Scientist: A phenylalanine on a strand of the target sits among several binder side chains at once. The target is the 6-Cys domain of sporozoite surface protein P36 from Plasmodium yoelii yoelii.

Its sequence is: YIKGCDYGNNQGKYKFLTKPVKYTSNPICEIDAYPGDVVGINCNSYTTKMQGARLEPEGCFAMVYFSILTMKFIKTNVNNIMPNAKYYPDLASHPGNQNSKIFLTSYLLIPNEVDRDILIYCNCSYNGNKGLAIYRIFSTKA

The starting minibinder, 66 residues long, is: SRLERRREVIRQFKRVESELIETNPALNAFANGEAGGEDEIDYREVLSPEDFERLDRLKREIERLA

The two are predicted to dock like this:
Amino acid sequence: YIKGCDYGNNQGKYKFLTKPVKYTSNPICEIDAYPGDVVGINCNSYTTKMQGARLEPEGCFAMVYFSILTMKFIKTNVNNIMPNAKYYPDLASHPGNQNSKIFLTSYLLIPNEVDRDILIYCNCSYNGNKGLAIYRIFSTKA
Amino acid sequence: SRLERRREVIRQFKRVESELIETNPALNAFANGEAGGEDEIDYREVLSPEDFERLDRLKREIERLA
């Protein structure tokens, strides 16, 4: 099954994500995930409400923010943190910008072994709103 | 619970961080991809001591609740 943040939350396309998120100026979605889980994010909509939507960093989950407890704001390829994680974009979620290869909906397969707790996040940004999706990935070690 | 409190302090950290990313010119430029080649920006180097302490206090609370 898939855990994730659904900022699009319209017309039911992404109902399989476990955490639909209301539109507010700064909505926060937190997902706890374990090795072998698939996590997701949807920043895509069937309606005009989210025209101009983008993920930050561009290319989430291939690229993610990693900052908490380091006192640094780090943009990194997810495979630098989890070498065996696999990124799966939803090909139908492309925003229509021909200069972008970035999808508004994507999934990340958490590896079967994770050697430390990892917090990563992405923003879903549109029209002055910034949705924050936080993924706490628990290690296989106690 | 301890877990719920820790999650709330994480939310507070991220709210303050988001505020500083919007208001601090160096963080804003980095977050919007304008810095180009940089993979990270160090909060101690770019934030005022006051703003850094706002985040560092929350970081210490998160660590205390771990």

How do they meet?

Colleague: That residue is the target's Phe73. The binder's short strand pairs with the backbone there, while helices 1 and 2 approach the ring. Helix 1 also crosses the target's sheet, and helix 3 covers the target loop bearing Leu69 and Met71. These structures and all the outcomes are model predictions, so experiments might show something different.

Scientist: What does I41V do in the binder's strand?

Colleague: It is predicted to be tolerated, with no real change, so the start remains the working design. Valine, one carbon smaller, gives up packing against the target's Phe73 but keeps the backbone hydrogen bond to it. Both side chains are beta-branched, a shape that suits strands.

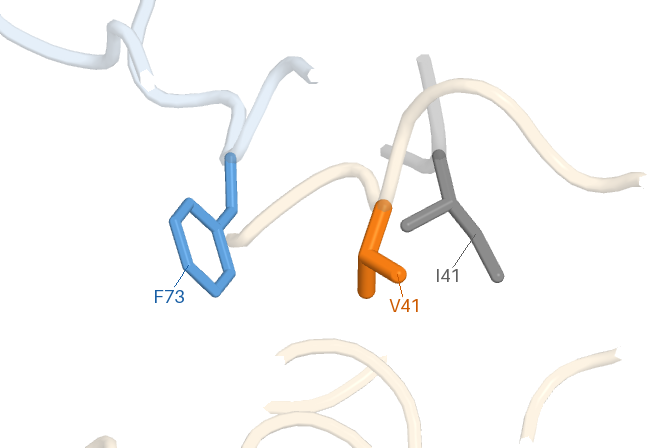
I41V is shown beside Phe73, with the old side chain gray, the new one orange and the target blue. Here and below, any dashes link polar atoms that lie close in one sampled model; a bond that most other predictions lack is treated as absent in the text.

Scientist: And E22Q, in helix 1?

Colleague: It ranks about level and is not kept. Glu22 only grazes the target's Lys130, whereas glutamine hydrogen-bonds to the target's Thr24 and rests against Asn26 and Ile28. Packing lost elsewhere may offset this.

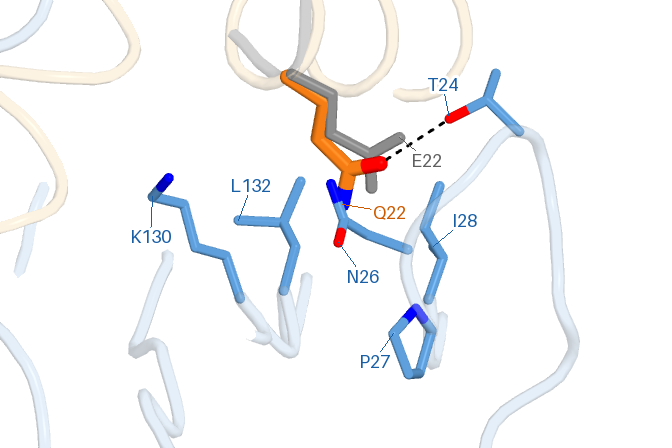
E22Q appears near target Thr24, Asn26, Ile28 and Lys130, with the old binder overlaid on the new pose.

Scientist: What about A31T, in helix 2?

Colleague: That is a predicted gain, and the mutant becomes the working design. Threonine retains alanine's backbone hydrogen bond to the target's Tyr65 and its contact with Phe73. It also packs against Tyr65 and hydrogen-bonds to the target's Lys130, so it probably fills space that alanine leaves empty.

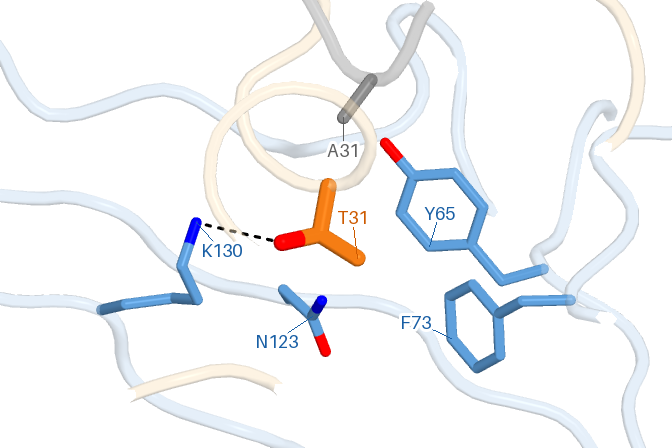
A31T sits among target Tyr65, Phe73, Asn123 and Lys130.

Scientist: How does K59V fare in helix 3?

Colleague: It scores below the working design, so lysine stays. Either residue touches the target's Leu69 and Met71, but the binder's Phe13 loses contact with Met71. That loss, or valine's poor fit in helices, may contribute.

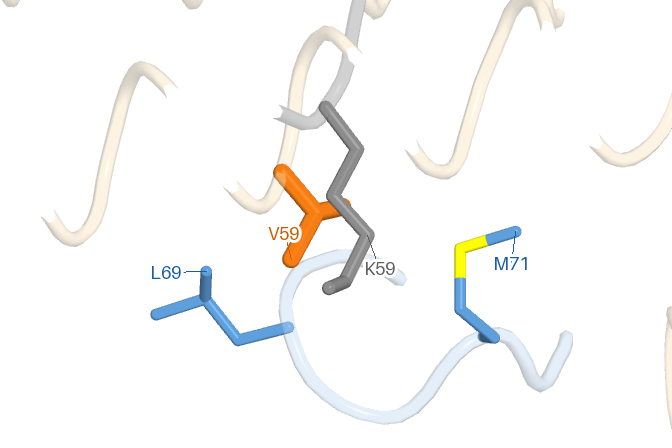
K59V faces target Leu69 and Met71.

Scientist: What happens with E17S+E40Y, in helix 1 and the strand?

Colleague: It is a large predicted loss, with no reliable placement of the binder. Both glutamates stay. Glu17 hydrogen-bonds to the target's Ser67 and Tyr121 and leans on Phe73, while Glu40 forms a salt bridge with the target's Lys72. Serine has less reach and tyrosine lacks the charge, so either could be responsible.

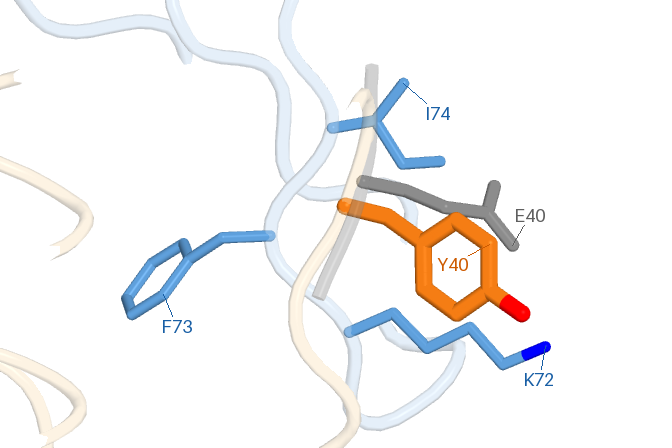
E40Y is drawn with target Lys72, Phe73 and Ile74.

Scientist: And I41S, in the strand?

Colleague: It ranks far worse and is dropped; how it would sit is uncertain. Since valine is tolerated without isoleucine's packing on the target's Phe73, that contact alone is an unlikely explanation. A small polar serine may fail to hold the strand in shape for backbone pairing.

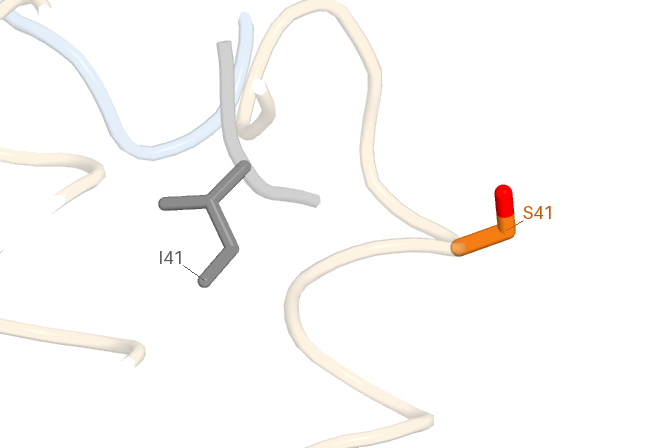
I41S is shown with the old binder superimposed on the new pose.

Scientist: What of L3R+E38A, in helix 1 and the loop before the strand?

Colleague: This mutant is predicted to bind more weakly and is set aside. Leu3 has no lasting contact, whereas arginine hydrogen-bonds to the target backbone at Ser139 and Lys141. Position 38 only brushes the target's Lys75 either way. The binder's Ile21 and Leu27 each lose some packing, but the cause is unclear.

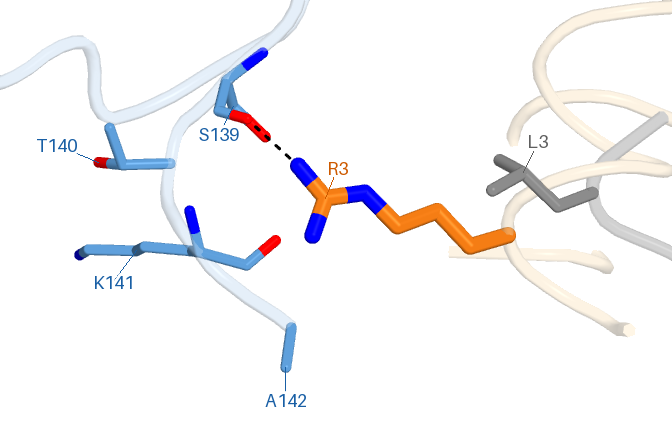
L3R lies by target Ser139, Thr140, Lys141 and Ala142.

Scientist: Suppose helix 1 takes K14G+E17F+S18M?

Colleague: The ranking hardly moves, and none is carried forward. Met18 reaches the target's Ile28, Tyr121, Leu132 and Ile134, a hydrophobic patch that serine scarcely meets. Phe17 keeps glutamate's packing without its hydrogen bonds. Gly14 removes both a salt bridge to the target's Glu30 and a positive charge near its Arg136. Gains and costs may cancel.

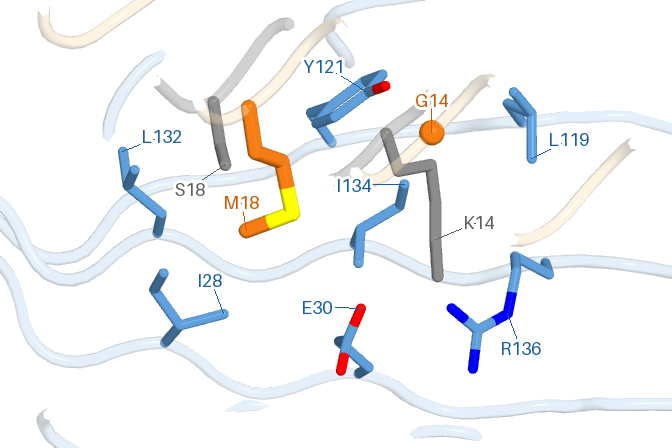
K14G+S18M is shown against target Ile28, Glu30, Tyr121, Leu132, Ile134 and Arg136.

Scientist: How about T31F+Y43P, in helix 2 and the loop after the strand?

Colleague: The pair is predicted to be severely damaging and is rejected, with no dependable bound structure. Tyr43 lies against the target's Met71, Lys72 and Phe73 and makes a backbone hydrogen bond with Met71. Proline lacks an amide hydrogen and could break that pairing, though phenylalanine might also crowd Thr31's place beside the target's Tyr65.

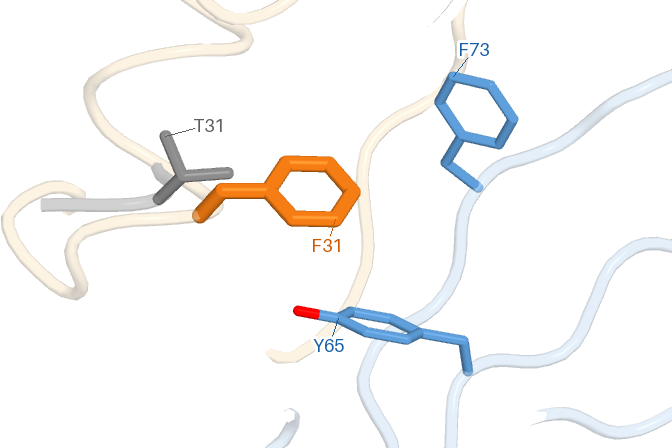
T31F appears with target Tyr65 and Phe73, the old binder overlaid on the new pose.

Scientist: What does K59L do in helix 3?

Colleague: It scores far below the working design, so Lys59 remains. Leucine still meets the target's Leu69 and Met71, so local contacts don't explain the drop. Nor does helix preference, since leucine favors helices. Farther away, the binder's Glu17 and Leu27 lose their packing against the target's Phe73.

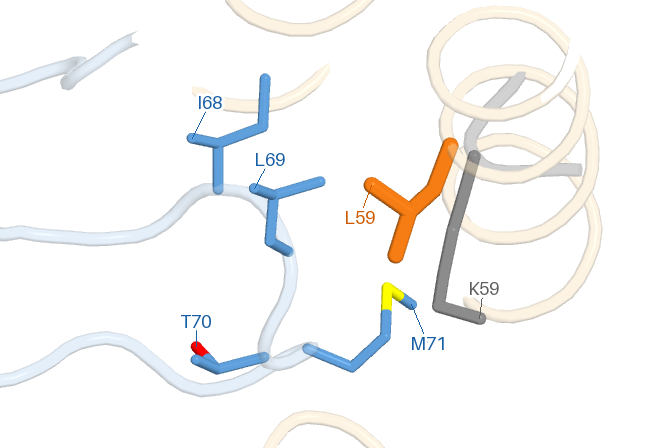
K59L is drawn beside the target loop from Ile68 to Met71.

Scientist: And F30L+Y43V+D56L, spanning helix 2, a loop and helix 3?

Colleague: A large predicted loss rules it out, and its pose cannot be trusted. Phe30 normally contacts the target's Tyr65 and Phe73, and Tyr43 covers the target from Met71 to Phe73, while Asp56 hardly reaches Met71. Removing two rings around Phe73 is a plausible cause, but no single mutation is isolated.

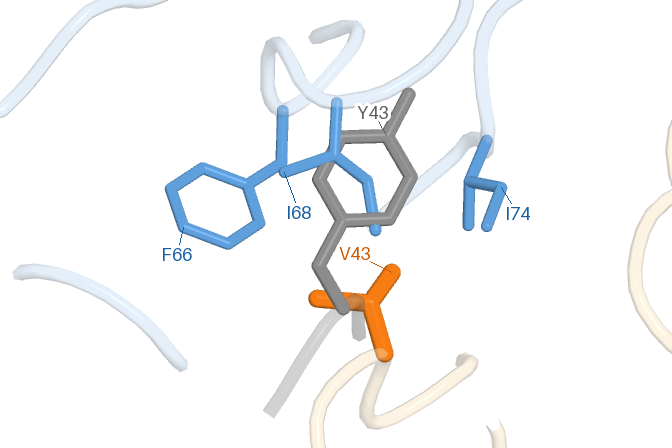
Y43V is shown with target Phe66, Ile68 and Ile74, the old binder superimposed on the new pose.

Scientist: What comes of K14A+E38A, in helix 1 and the loop before the strand?

Colleague: It is predicted to bind much more tightly and becomes the working design. Lys14 pairs with the target's Glu30 but also sits near the positive Arg136. Alanine sheds both interactions and still touches the target's Leu119, which the binder's Ile10 now reaches too. Position 38 remains marginal. Relieving repulsion and crowding at position 14 seems likely to help, although neither mutation appears alone.

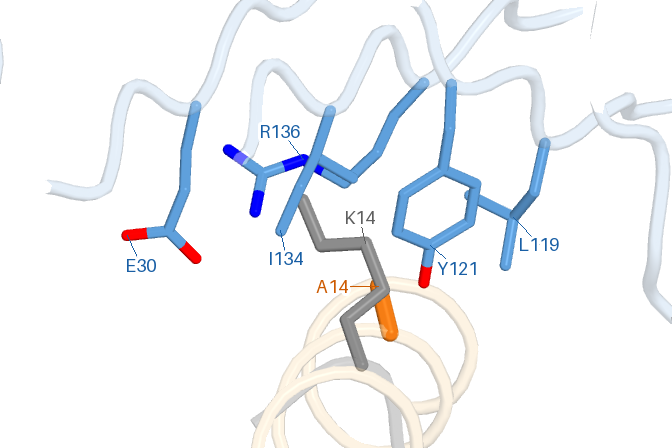
K14A sits among target Glu30, Leu119, Tyr121, Ile134 and Arg136.

Scientist: How does T31L compare, in helix 2?

Colleague: It scores about the same, and threonine stays. Leucine keeps the packing against the target's Tyr65 and Phe73, loses the hydrogen bond to Lys130 and gains a backbone one to Tyr65. The bond to Lys130 therefore looks replaceable.

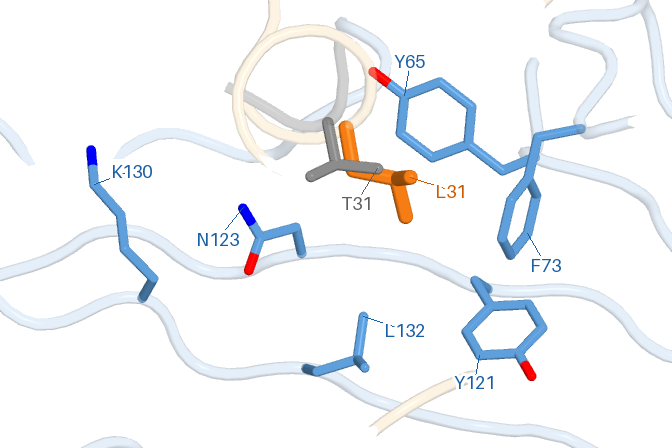
L31 from T31L is drawn near target Tyr65, Phe73 and Lys130.

Scientist: And T31F by itself?

Colleague: That ranks worse and is not adopted. The ring adds contacts with the target's Cys122, Asn123 and Leu132, yet the binder's Glu17 and Ile21 lose some packing and its Arg15 loses a salt bridge to the target's Glu30. Leucine shares some of those losses, so the explanation is tentative, but phenylalanine may be too bulky.

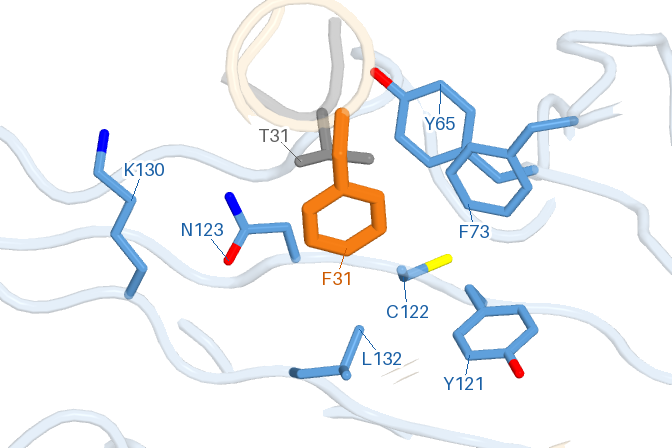
T31F is surrounded by target Tyr65, Phe73, Cys122, Asn123 and Leu132.

Scientist: What about L3R+E22Q+I41V, across helix 1 and the strand?

Colleague: Together they give a slight predicted gain, and all three enter the working design. Arg3 hydrogen-bonds to the target's Lys141 backbone, where leucine offers nothing steady. Gln22 keeps a hydrogen bond to the target's Thr24, trading another to Ser25 for packing against Thr24 and Leu132. Val41 preserves the strand pairing. The credit cannot be divided among them.

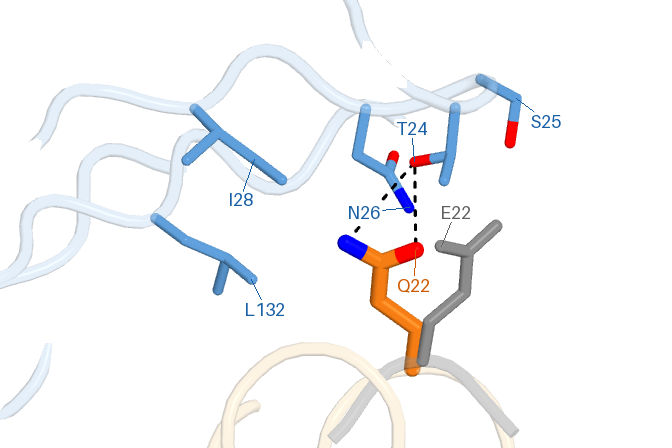
E22Q lies near target Thr24, Ser25 and Leu132.

Scientist: How does E17F do alone, in helix 1?

Colleague: It is predicted to be damaging, so glutamate is retained. Phenylalanine contacts the target's Ser67, Phe73 and Tyr121 but cannot replace the hydrogen bonds to Ser67 and Tyr121. Those hydroxyl-bearing residues seem to prefer a polar partner.

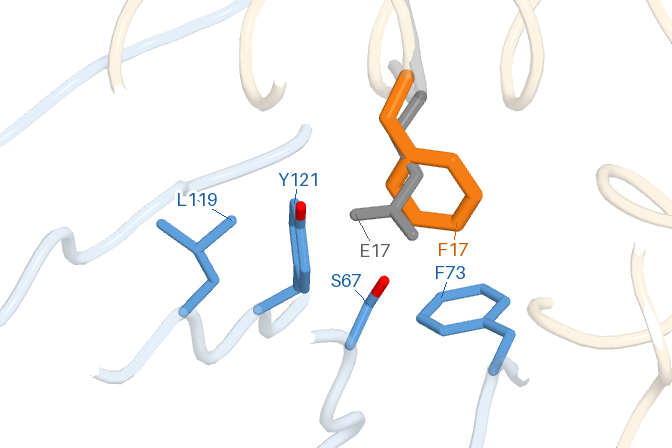
E17F faces target Ser67, Phe73, Leu119 and Tyr121.

Scientist: And R11Q+N32Y+V41Q, in helix 1, helix 2 and the strand?

Colleague: This mutant ranks far worse and is discarded. Gln11 reduces a salt bridge with the target's Asp32 to a hydrogen bond and loses contact with Phe138. Tyr32 keeps asparagine's hydrogen bond to the target's Lys130 and adds packing. Gln41 loses the backbone pairing with the target's Phe73, a reasonable suspect given I41S, though the others may contribute.

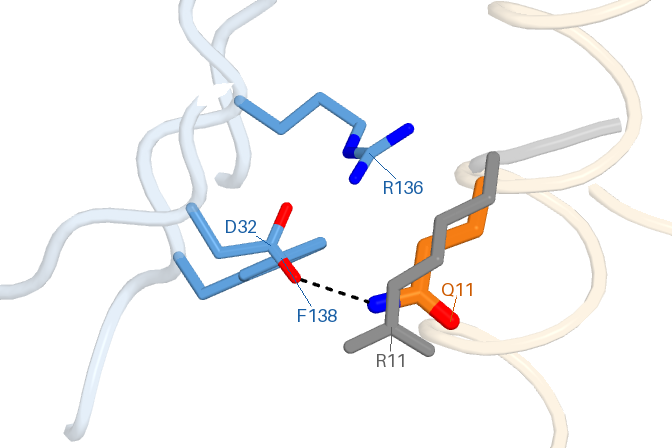
R11Q is shown with target Asp32, Arg136 and Phe138.

Scientist: What does K59I do in helix 3?

Colleague: It is predicted to be tolerated, without an advantage, so lysine stays. Isoleucine holds on to the target's Leu69 and exchanges Met71 for Ile68. The contacts don't reveal why it escapes the penalties of valine and leucine, which belong to an earlier working design.

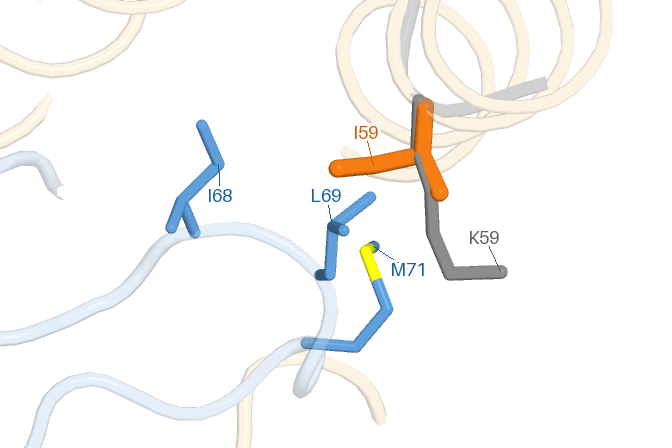
K59I sits beside target Ile68, Leu69 and Met71.

Scientist: And Y43I, in the loop after the strand?

Colleague: It scores below the working design and is left out. Isoleucine retains the backbone hydrogen bond to the target's Met71 and touches the same residues as tyrosine. However, the binder's Ile10, Asp42 and Leu55 each lose a packing contact, suggesting that the flat ring better supports the surrounding fit.

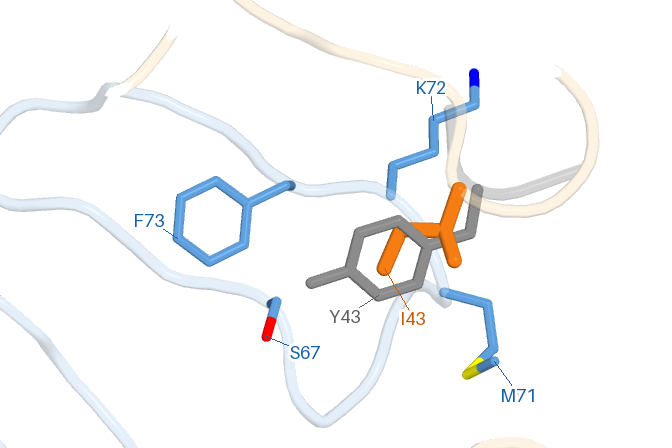
Y43I is drawn with target Ser67, Met71, Lys72 and Phe73.

Scientist: Which design ranks best overall?

Colleague: The one carrying L3R+K14A+E22Q+A31T+E38A+I41V. It ranks far better than the start, and its interface is predicted with confidence.

Its sequence is: SRRERRREVIRQFARVESELIQTNPALNAFTNGEAGGADEVDYREVLSPEDFERLDRLKREIERLA

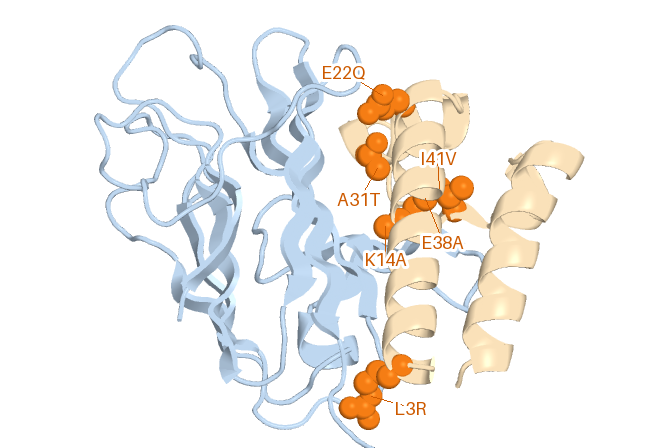
The final complex shows the target in pale blue and the binder in pale orange, with side chains changed from the start as orange spheres.

Scientist: So what does this target want from a binder?

Colleague: The predictions favor backbone pairing from binder positions 39, 41 and 43 to the target's Lys75, Phe73 and Met71, with side chains enclosing Phe73. On the binder, that means isoleucine or valine at 41, tyrosine at 43, a medium-sized threonine or leucine at 31, and probably phenylalanine at 30. They also favor Glu17 as a partner for the target's Ser67 and Tyr121, and no substitute tried beats Lys59 over the target's Leu69 and Met71.

Combined mutations suggest, less firmly, a small neutral alanine at binder position 14, near the target's Arg136, and keeping the salt bridges from the binder's Arg11 and Glu40. The predictions argue against polar residues at 41, phenylalanine alone at 17 or 31, valine or leucine at 59, and giving up the ring at 43.